Interface mutations in a minibinder designed against UgpC

The target was UgpC from Actinomycetes, the ATP-binding protein of an sn-glycerol-3-phosphate import system. Its binding site combined helices, strands and loops, with hydrophobic side chains lying among both acidic and basic residues.

The target sequence, which may represent one domain of the protein, was: MAQIKLTDVGKRYANKGDDFAVRGVSYTVEDKEFVSLLGPSGCGKSTTLNMIAGLESVSEGTIEIDGVSVETLEPHKRDLAFVFQDYALYPHLSVYENIAFGMRMRRMPKAEIATRVREAAEQLGLVEQLRKRPRALSGGQRQRVALARAIARRPGVLLYDEPLSNLDALLRDRTRAELKLLHNEIGATSIYVTHDQEEAMSLSHKIAVMSRGRLEQYGSPEEIYSRPATEFVAGFVGKPRMNLFTAEPLERGLVAVPGTGLKVDLELMEFREKIRIGLRPSECHVVSASEEAAAGRVAVIEPLGAYSDVIVDIGGGELFVARESGFPEVRVGDHVTIDLRDAVRHVFDIETGLRCG

The starting design was an 84-residue minibinder: MDEEEILRELAKEEGLSEEEFSIFMEVYNESDIGEDDDNDYDMVYVVLYFKIKKRFGITDPEEVQEIVEKQMMVLMQFFEYLEE

This is the structural model for those sequences.
């Protein structure tokens, strides 16, 4: 049983003055939950993971594991396993020896070690590789050895620091699915640092979206995608990127994006001042229109197989993206309007970036 | 011979530099390794890896791994010494 609770966690490096690498971070990872830390480079996600592991000190706040404050415990006393991006293997030891090392150092009986190594190797498809050394392995196999070493100890907490970043896209997709299945099997409370939204969305029970050292939102993948708490989250999560514009009130319940042909009915919401409005490309549809009725003209069509991204020049130097199923009938240069009937309206305060309503 | 002298001799046999040994001793002392047999030695590896990479500015993971492997071999040999 391994609940992890962060309360107002912050990290400040002395040589940076008042600049916090992380500040005000609070959330709870429940026992056996898989939680991703997601954000751009430098957002504080790795620093947060390292503070949980004890590799970085905590400047403010507390970190609890199973209700016990751990910020003063050395890493090796926290009952956690850590999977590095760069594998962290013993290059001159066999795969078997790499997986067994920590257990051997603790004088675990040899028969129990053999059982645990075999089980981990079977779970990760390494049985045929047990006598090889890391140099004889692919990058994907070396990653699996690191995972096997971590899970053979049967830890209560697993920490992952961008574990798939060194894999090509095809292998990353397969390994991601395998990690989800592995998590269900081993049941360790897991924290997973990534900059890849597909990893976070597909693997996680909850996602902590971070920006510039602060927590932007903590919630399920569905919550993060469907009800982004800030404009940053809205623009960061979802493919293609959410269409985001400054809009002004035009009349009751209607806003316009200045200098463009785009007008949006906000349904039940009314605003008196400028707002930021968001519309997800996948919920928008491009419809042929006369020049007089058009919101814009098709500028680019990017076919992607199962769907196409249609990029519309809506005037005023603004582009609008709609993701259409298959191959659209519109062509570059066509006058079009944008059907928003299926699109959720996302509204954010222009000064704070916070979600309205 | 005290613990540090034994560890230093083992480190010399493994080919650790003085600075690599100094980092090892920092972790050894911070972790109370010689006094607590229930330590998580996979996490000791992780701490050493982090410190070596950071202090030497090494970007090649294999170069860091080679150093840390030597440090962990010193520790393993030391525990074998203590059993005798």
């Amino acid at each position: 049983m391994a609940q992890i609770k962060l309360t107002d966690v912050g990290k400040r490096y002395a040589n940076k003055g008042d600049d916090f690498a992380v500040r005000g971070v609070s959330y709870t990872v429940e026992d056996k939950e898989f939680v991703s830390l997601l954000g751009p480079s430098g957002c504080g996600k790795s620093t947060t993971l390292n503070m949980i592991a004890g590799l970085e000190s905590v400047s403010e706040g507390t970190i609890e594991i199973d209700g016990v404050s751990v910020e003063t415990l050395e890493p090796h006393k926290r009952d956690l396993a850590f999977v590095f991006q760069d594998y962290a293997l013993y290059p001159h030891l066999s795969v078997y020896e790499n997986i067994a090392f920590g257990m051997r150092m603790r004088r675990m009986p040899k028969a129990e070690i053999a059982t645990r190594v075999r089980e981990a190797a079977e779970q990760l498809g390494l049985v045929e590789q047990l006598r090889k050394r890391p140099r004889a392995l692919s990058g994907g196999q070396r990653q699996r050895v690191a995972l096997a070493r971590a899970i053979a100890r049967r830890p209560g907490v697993l920490l992952y620091d961008e574990p798939l970043s060194n894999l090509d896209a095809l292998l990353r997709d397969r390994t991601r699915a395998e990690l989800k299945l592995l998590h269900n099997e081993i049941g360790a409370t897991s924290i997973y640092v990534t900059h890849d939204q597909e990893e976070a969305m597909s693997l996680s029970h909850k996602i902590a979206v971070m920006s510039r050292g602060r927590l932007e939102q903590y919630g399920s993948p569905e919550e993060i995608y469907s009800r982004p708490a800030t404009e940053f989250v809205a623009g960061f999560v979802g493919k293609p990127r959410m269409n985001l514009f400054t809009a002004e009130p035009l009349e009751r319940g209607l806003v316009a994006v200045p200098g463009t042909g785009l007008k949006v009915d906000l349904e039940l919401m009314e605003f008196r001042e400028k707002i930021r409005i968001g519309l997800r490309p996948s919920e928008c549809h491009v419809v042929s229109a006369s020049e007089e009725a058009a919101a814009g003209r098709v500028a680019v069509i990017e076919p992607l197989g199962a769907y196409s991204d249609v990029i519309v020049d809506i005037g005023g130097g603004e582009l609008f993206v709609a993701r259409e199923s298959g191959f659209p009938e519109v062509r570059v240069g066509d006058h079009v309007t944008i059907d928003l009937r299926d699109a959720v309206r996302h509204v954010f305060d222009i000064e704070t970036g916070l979600r309205c309503g | 011979m005290d613990e540090e002298e034994i560890l230093r001799e083992l480190a010399k046999e493994e080919g650790l530099s003085e600075e690599e040994f100094s980092i090892f001793m920092e972790v050894y002392n911070e972790s109370d390794i010689g006094e607590d047999d229930d330590n998580d030695y996979d996490m000791v590896y992780v701490v050493l890896y982090f410190k070596i990479k950071k202090r030497f500015g090494i970007t090649d993971p294999e170069e860091v791994q080679e150093i840390v492997e030597k440090q962990m071999m010193v520790l393993m040999q030391f525990f074998e010494y203590l059993e005798e």

The binder engaged mainly through its third and fourth helices. Helix 3 lay against target L55, F82 and F84 and reached R153, while helix 4 ran from the target loop bearing D86 and Y90 toward F101, M105 and R107. All structures and binding effects described here were computed, not measured. Each step introduced mutations into the parent sequence, meaning the best design up to that point.

Step 1 combined N39D, E69L and E80A. Binder N39 had hydrogen bonded to target H76, E69 had lain against target Y90, P91 and H92 while hydrogen bonding to H92, and E80 had only grazed target R107. Binding was predicted to be preserved, and the parent sequence was kept. D39 formed a salt bridge with target K77, L69 rested on target A88 and Y90, and A80 made no lasting contact. The new interactions may have offset the lost hydrogen bonds.

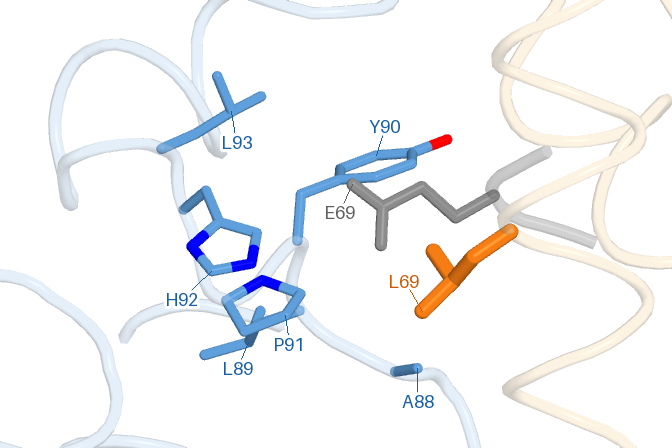
E69L is shown with the old side chain in gray, the new one in orange, and target residues A88 to L93 in blue. These views use one predicted model apiece and draw its polar contacts as dashes; the text follows the consensus of the predictions, so the two can differ.

Step 2 introduced E83D, shortening a binder glutamate that lay against target R107 in a salt bridge. Benchmarked against the parent sequence, the variant ranked about equally for predicted binding and was not adopted. D83 kept the salt bridge without the packing, suggesting that the extra methylene contributed little.

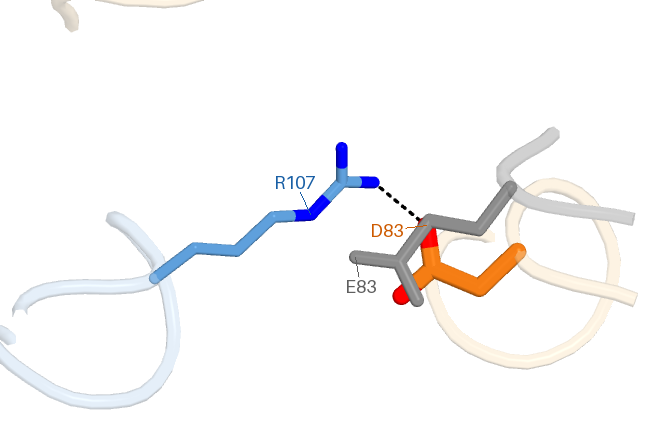
E83D is shown beside target R107.

Step 3 made the mutation F50H in helix 3, where the phenylalanine had rested on target L55. The prediction placed it above the parent sequence, and it was carried forward. H50 remained against L55 and added a hydrogen bond to target E56. Histidine probably suited this boundary between a hydrophobic and an acidic residue because its ring offers both a flat face and a hydrogen bond donor.

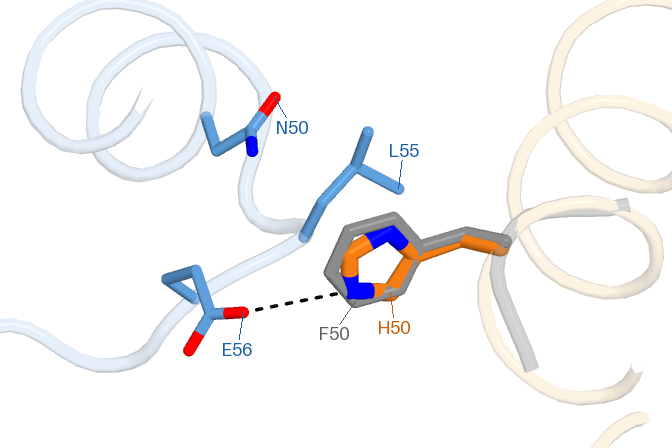
F50H is shown with target N50, L55 and E56.

Step 4 paired Q65N with M76E in helix 4. Binder Q65 had touched target A88 and P91 and hydrogen bonded to the D86 backbone, while M76 had contacted target F101 and M105. The variant showed better predicted binding and became the parent sequence. N65 kept its packing but bonded to the backbone of target L89 instead, and E76 formed a salt bridge with target R104 while staying against M105. The added charge pair was a plausible source of the gain, although neither mutation was tested alone.

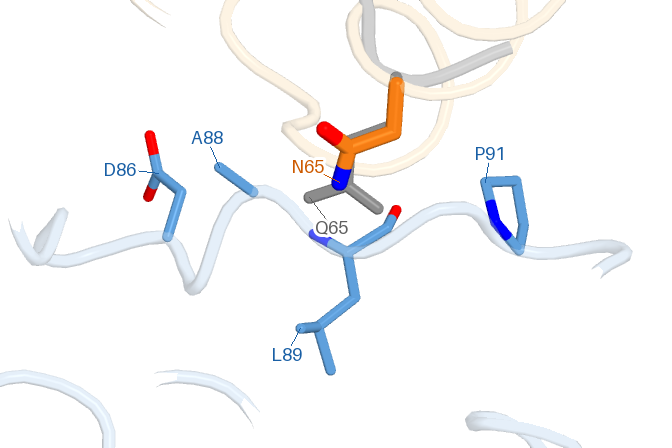
Q65N is shown with target D86, A88, L89 and P91.

Step 5 combined Y49F, N65I and E76Y. Binder Y49 had contacted target F84, D86 and A88 and hydrogen bonded to D86, while N65 and E76 held the links to target L89 and R104. Predicted binding was severely impaired, and the variant was discarded. F49 touched only target F84, I65 touched only target A88, and Y76 exchanged the R104 salt bridge for a hydrogen bond. Removing several polar interactions together probably explained the large loss, but their shares could not be separated.

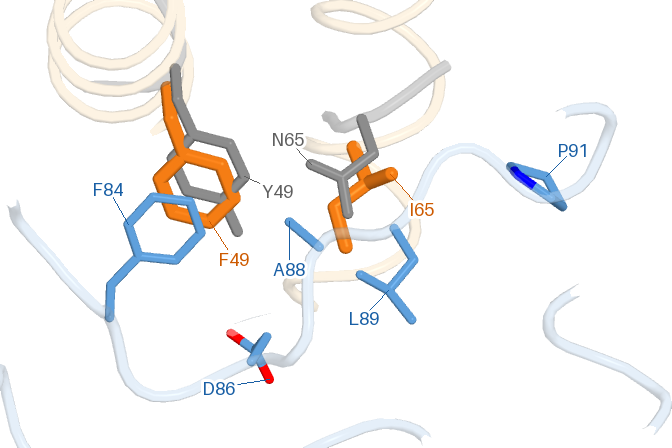
N65I and Y49F are shown with target F84, D86, A88, L89 and P91.

Step 6 applied E83D to the current parent sequence, in which E83 still lay against target R107 and paired with its charge. The two designs ranked about equally for computed binding, so E83 stayed. The aspartate again retained only the salt bridge, implying that either acid could serve.

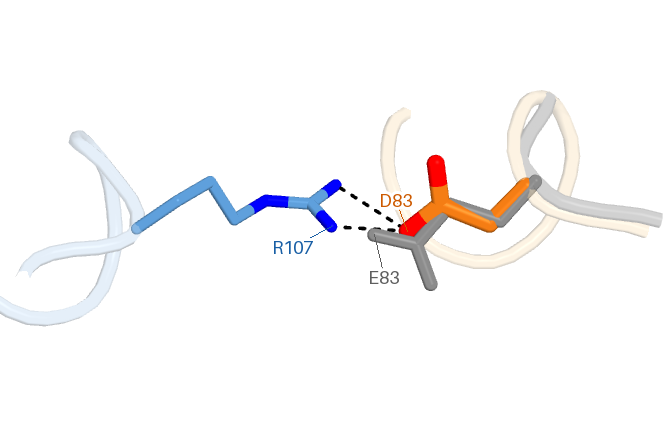
E83D is shown with target R107.

Step 7 introduced D42E and P61Q. Binder D42 had sat against target R149 and R153, forming a salt bridge with the latter, and P61 had touched target D86. Modelled binding fell below that of the parent sequence, which was retained. E42 moved its salt bridge to target R149 and bonded to the G102 backbone, while Q61 contacted target D86 and Y87. These contacts did not clearly explain the decline. Losing either the R153 pairing or the rigidity of proline might have been responsible.

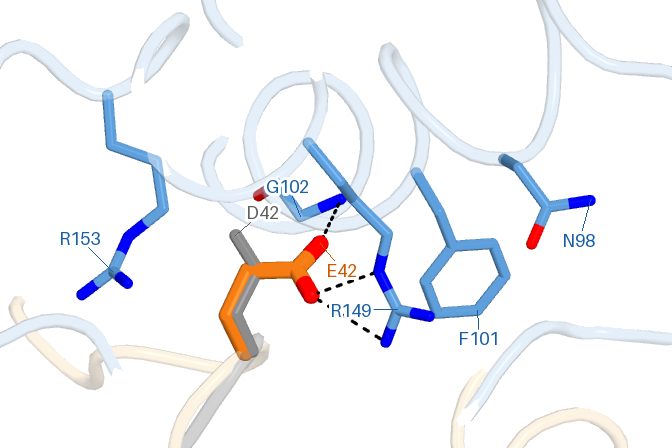
D42E is shown with target N98, F101, G102, R149 and R153.

Step 8 tested K53R at a binder lysine that formed a salt bridge with target D86. The variant showed essentially unchanged predicted binding and was set aside. R53 made the same bridge, so the larger cationic group apparently added nothing.

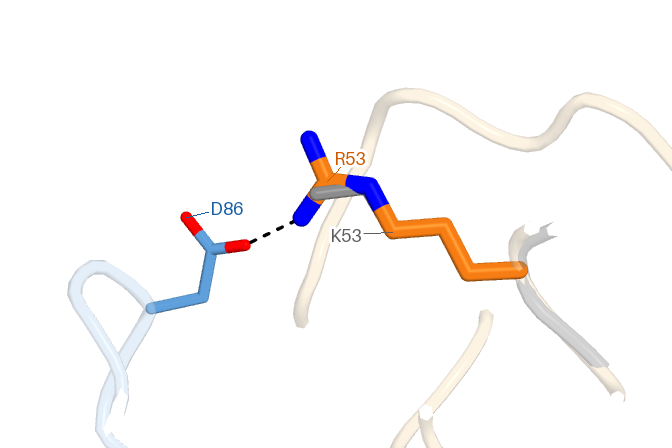
K53R is shown beside target D86.

Step 9 combined D37S, at a binder loop position without stable target contact, and E69M, where the glutamate lay along target Y90 to H92 and bonded to the H92 backbone. Binding was expected to be preserved, and the parent sequence stood. S37 remained unengaged, while M69 settled against target A88, L89 and Y90. As with leucine earlier, hydrophobic contact at position 69 may have compensated for lost hydrogen bonding.

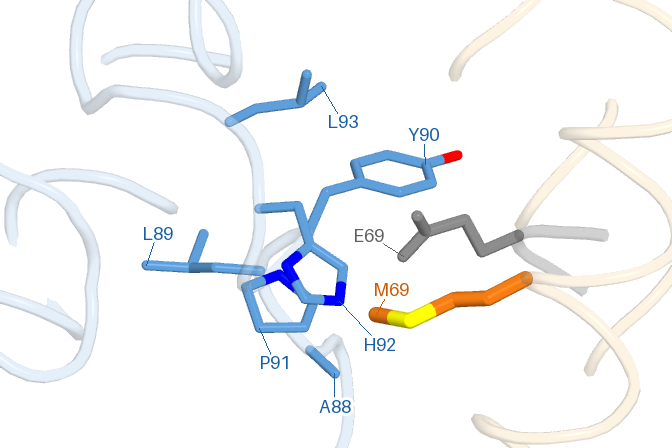
E69M is shown with target residues A88 to L93.

Step 10 paired Y49F with E66Q. Binder Y49 had hydrogen bonded to target D86 beside F84 and A88, and E66 had touched target P91 and bonded to H92. Compared with the parent sequence, the variant ranked lower for predicted binding and was rejected. F49 still met target F84 and D86 but lacked the hydrogen bond, Q66 had no stable contact, and binder N65 and E69 lost their bonds to the target backbone. Both variants containing Y49F had thus declined, which suggested a role for the bond to D86, although accompanying mutations could also have been responsible.

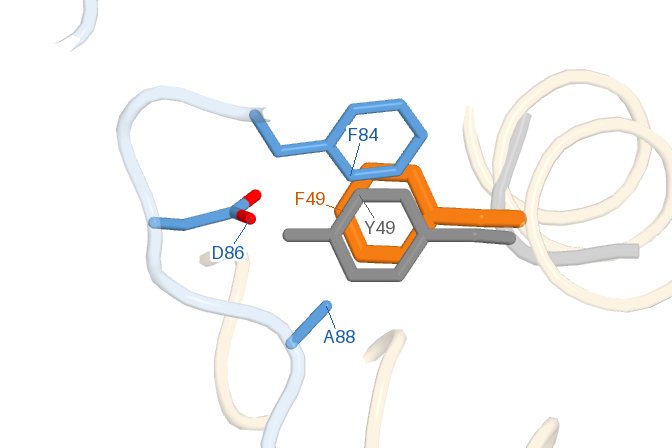
Y49F is shown with target F84, D86 and A88.

Step 11 introduced N39M, Y45N and Y49H. Binder N39 had hydrogen bonded to target H76, Y45 had lain on target A88 and Y90, and Y49 had supplied the bond to target D86. The computation placed this variant above the parent sequence, and all three mutations were kept. M39 rested against target H76, N45 touched and hydrogen bonded to target Y90, and H49 contacted target F84 and A88 while preserving the D86 bond. Unlike phenylalanine, histidine could apparently replace both the ring and the donor of tyrosine, though the gain could not be assigned to any one mutation.

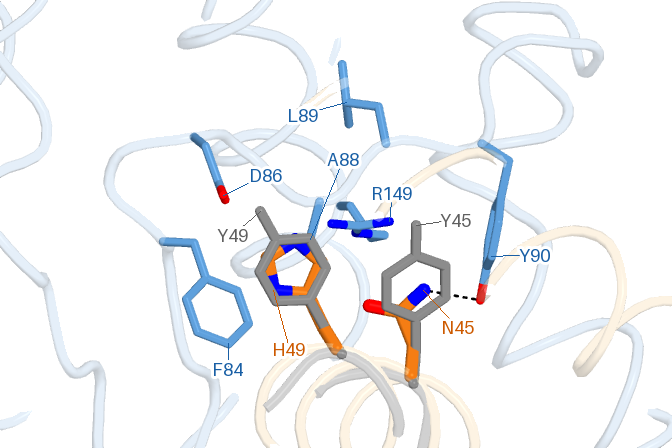
Y49H and Y45N are shown with target F84, D86, A88, L89, Y90 and R149.

Step 12 made L75I and F79L, at two binder positions that contacted target M105. The variant showed about the same predicted binding and was not carried forward. I75 maintained its contact, whereas L79 only brushed target M105 and R107. The aromatic ring may have mattered little, or a new salt bridge between binder D32 and target K77 may have compensated.

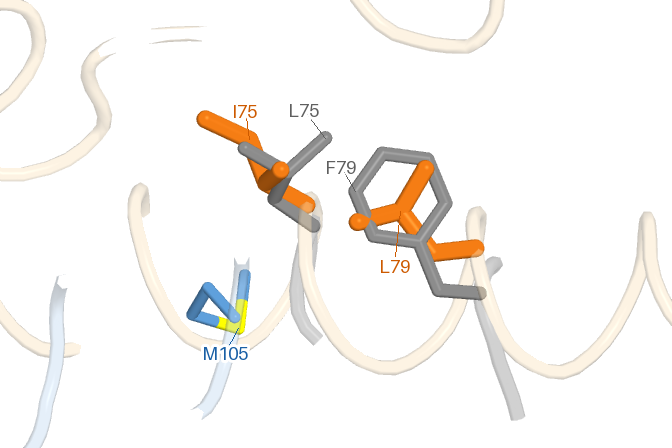
F79L and L75I are shown around target M105.

Step 13 combined S31N, E80D and E83D. Binder S31 had bonded through its backbone to target H76, E80 had no persistent partner, and E83 had paired with target R107. Modelled binding was preserved, and the parent sequence remained. N31 kept the backbone bond and added packing against H76, D80 stayed free, and D83 kept the salt bridge. Retention of the same polar interactions probably accounted for the similar result.

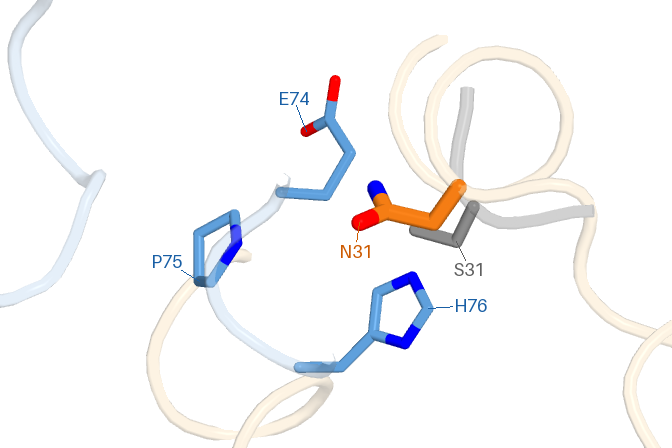
S31N is shown with target E74, P75 and H76.

The best design overall came from step 11 and carried N39M, Y45N, Y49H, F50H, Q65N and M76E. Its predicted binding was far better than that of the starting design, and its interface was modelled with confidence.

Its sequence was: MDEEEILRELAKEEGLSEEEFSIFMEVYNESDIGEDDDMDYDMVNVVLHHKIKKRFGITDPEEVNEIVEKQMMVLEQFFEYLEE

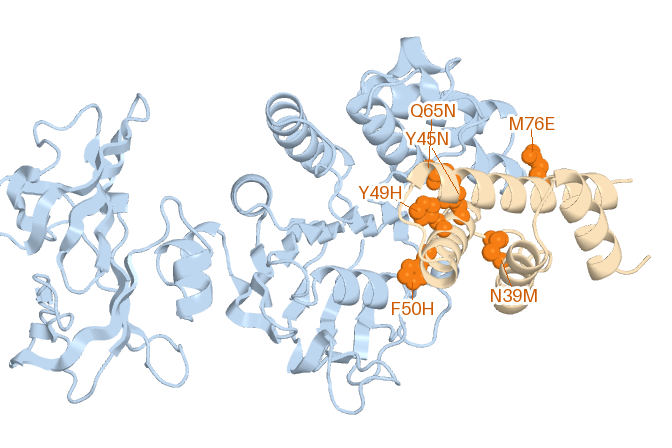
The final complex is shown with the target in pale blue, the binder in pale orange, and side chains that differ from the start as orange spheres.

Taken together, the predictions favored hydrophobic contacts bordered by well-matched polar groups. Binder M43, V46 and V47 covered the target surface around L55, P75 and F82, while M72, M73 and L75 covered target F101 and M105, although of these only position 75 was varied. The clearest preference was for histidine at binder position 50, serving both target L55 and E56. Evidence from combined mutations favored a hydrogen-bonding ring at 49 facing target D86, asparagines at 45 and 65 along the target's A88 to P91 loop, glutamate at 76 opposite target R104, and methionine at 39 against target H76.

The predictions tolerated lysine or arginine at binder position 53, either acid at 83, and glutamate, leucine or methionine at 69. They disfavored combinations that removed the donor at 49 while disturbing the polar contacts at 65, 66 or 76, and the lengthening of D42 together with replacement of P61.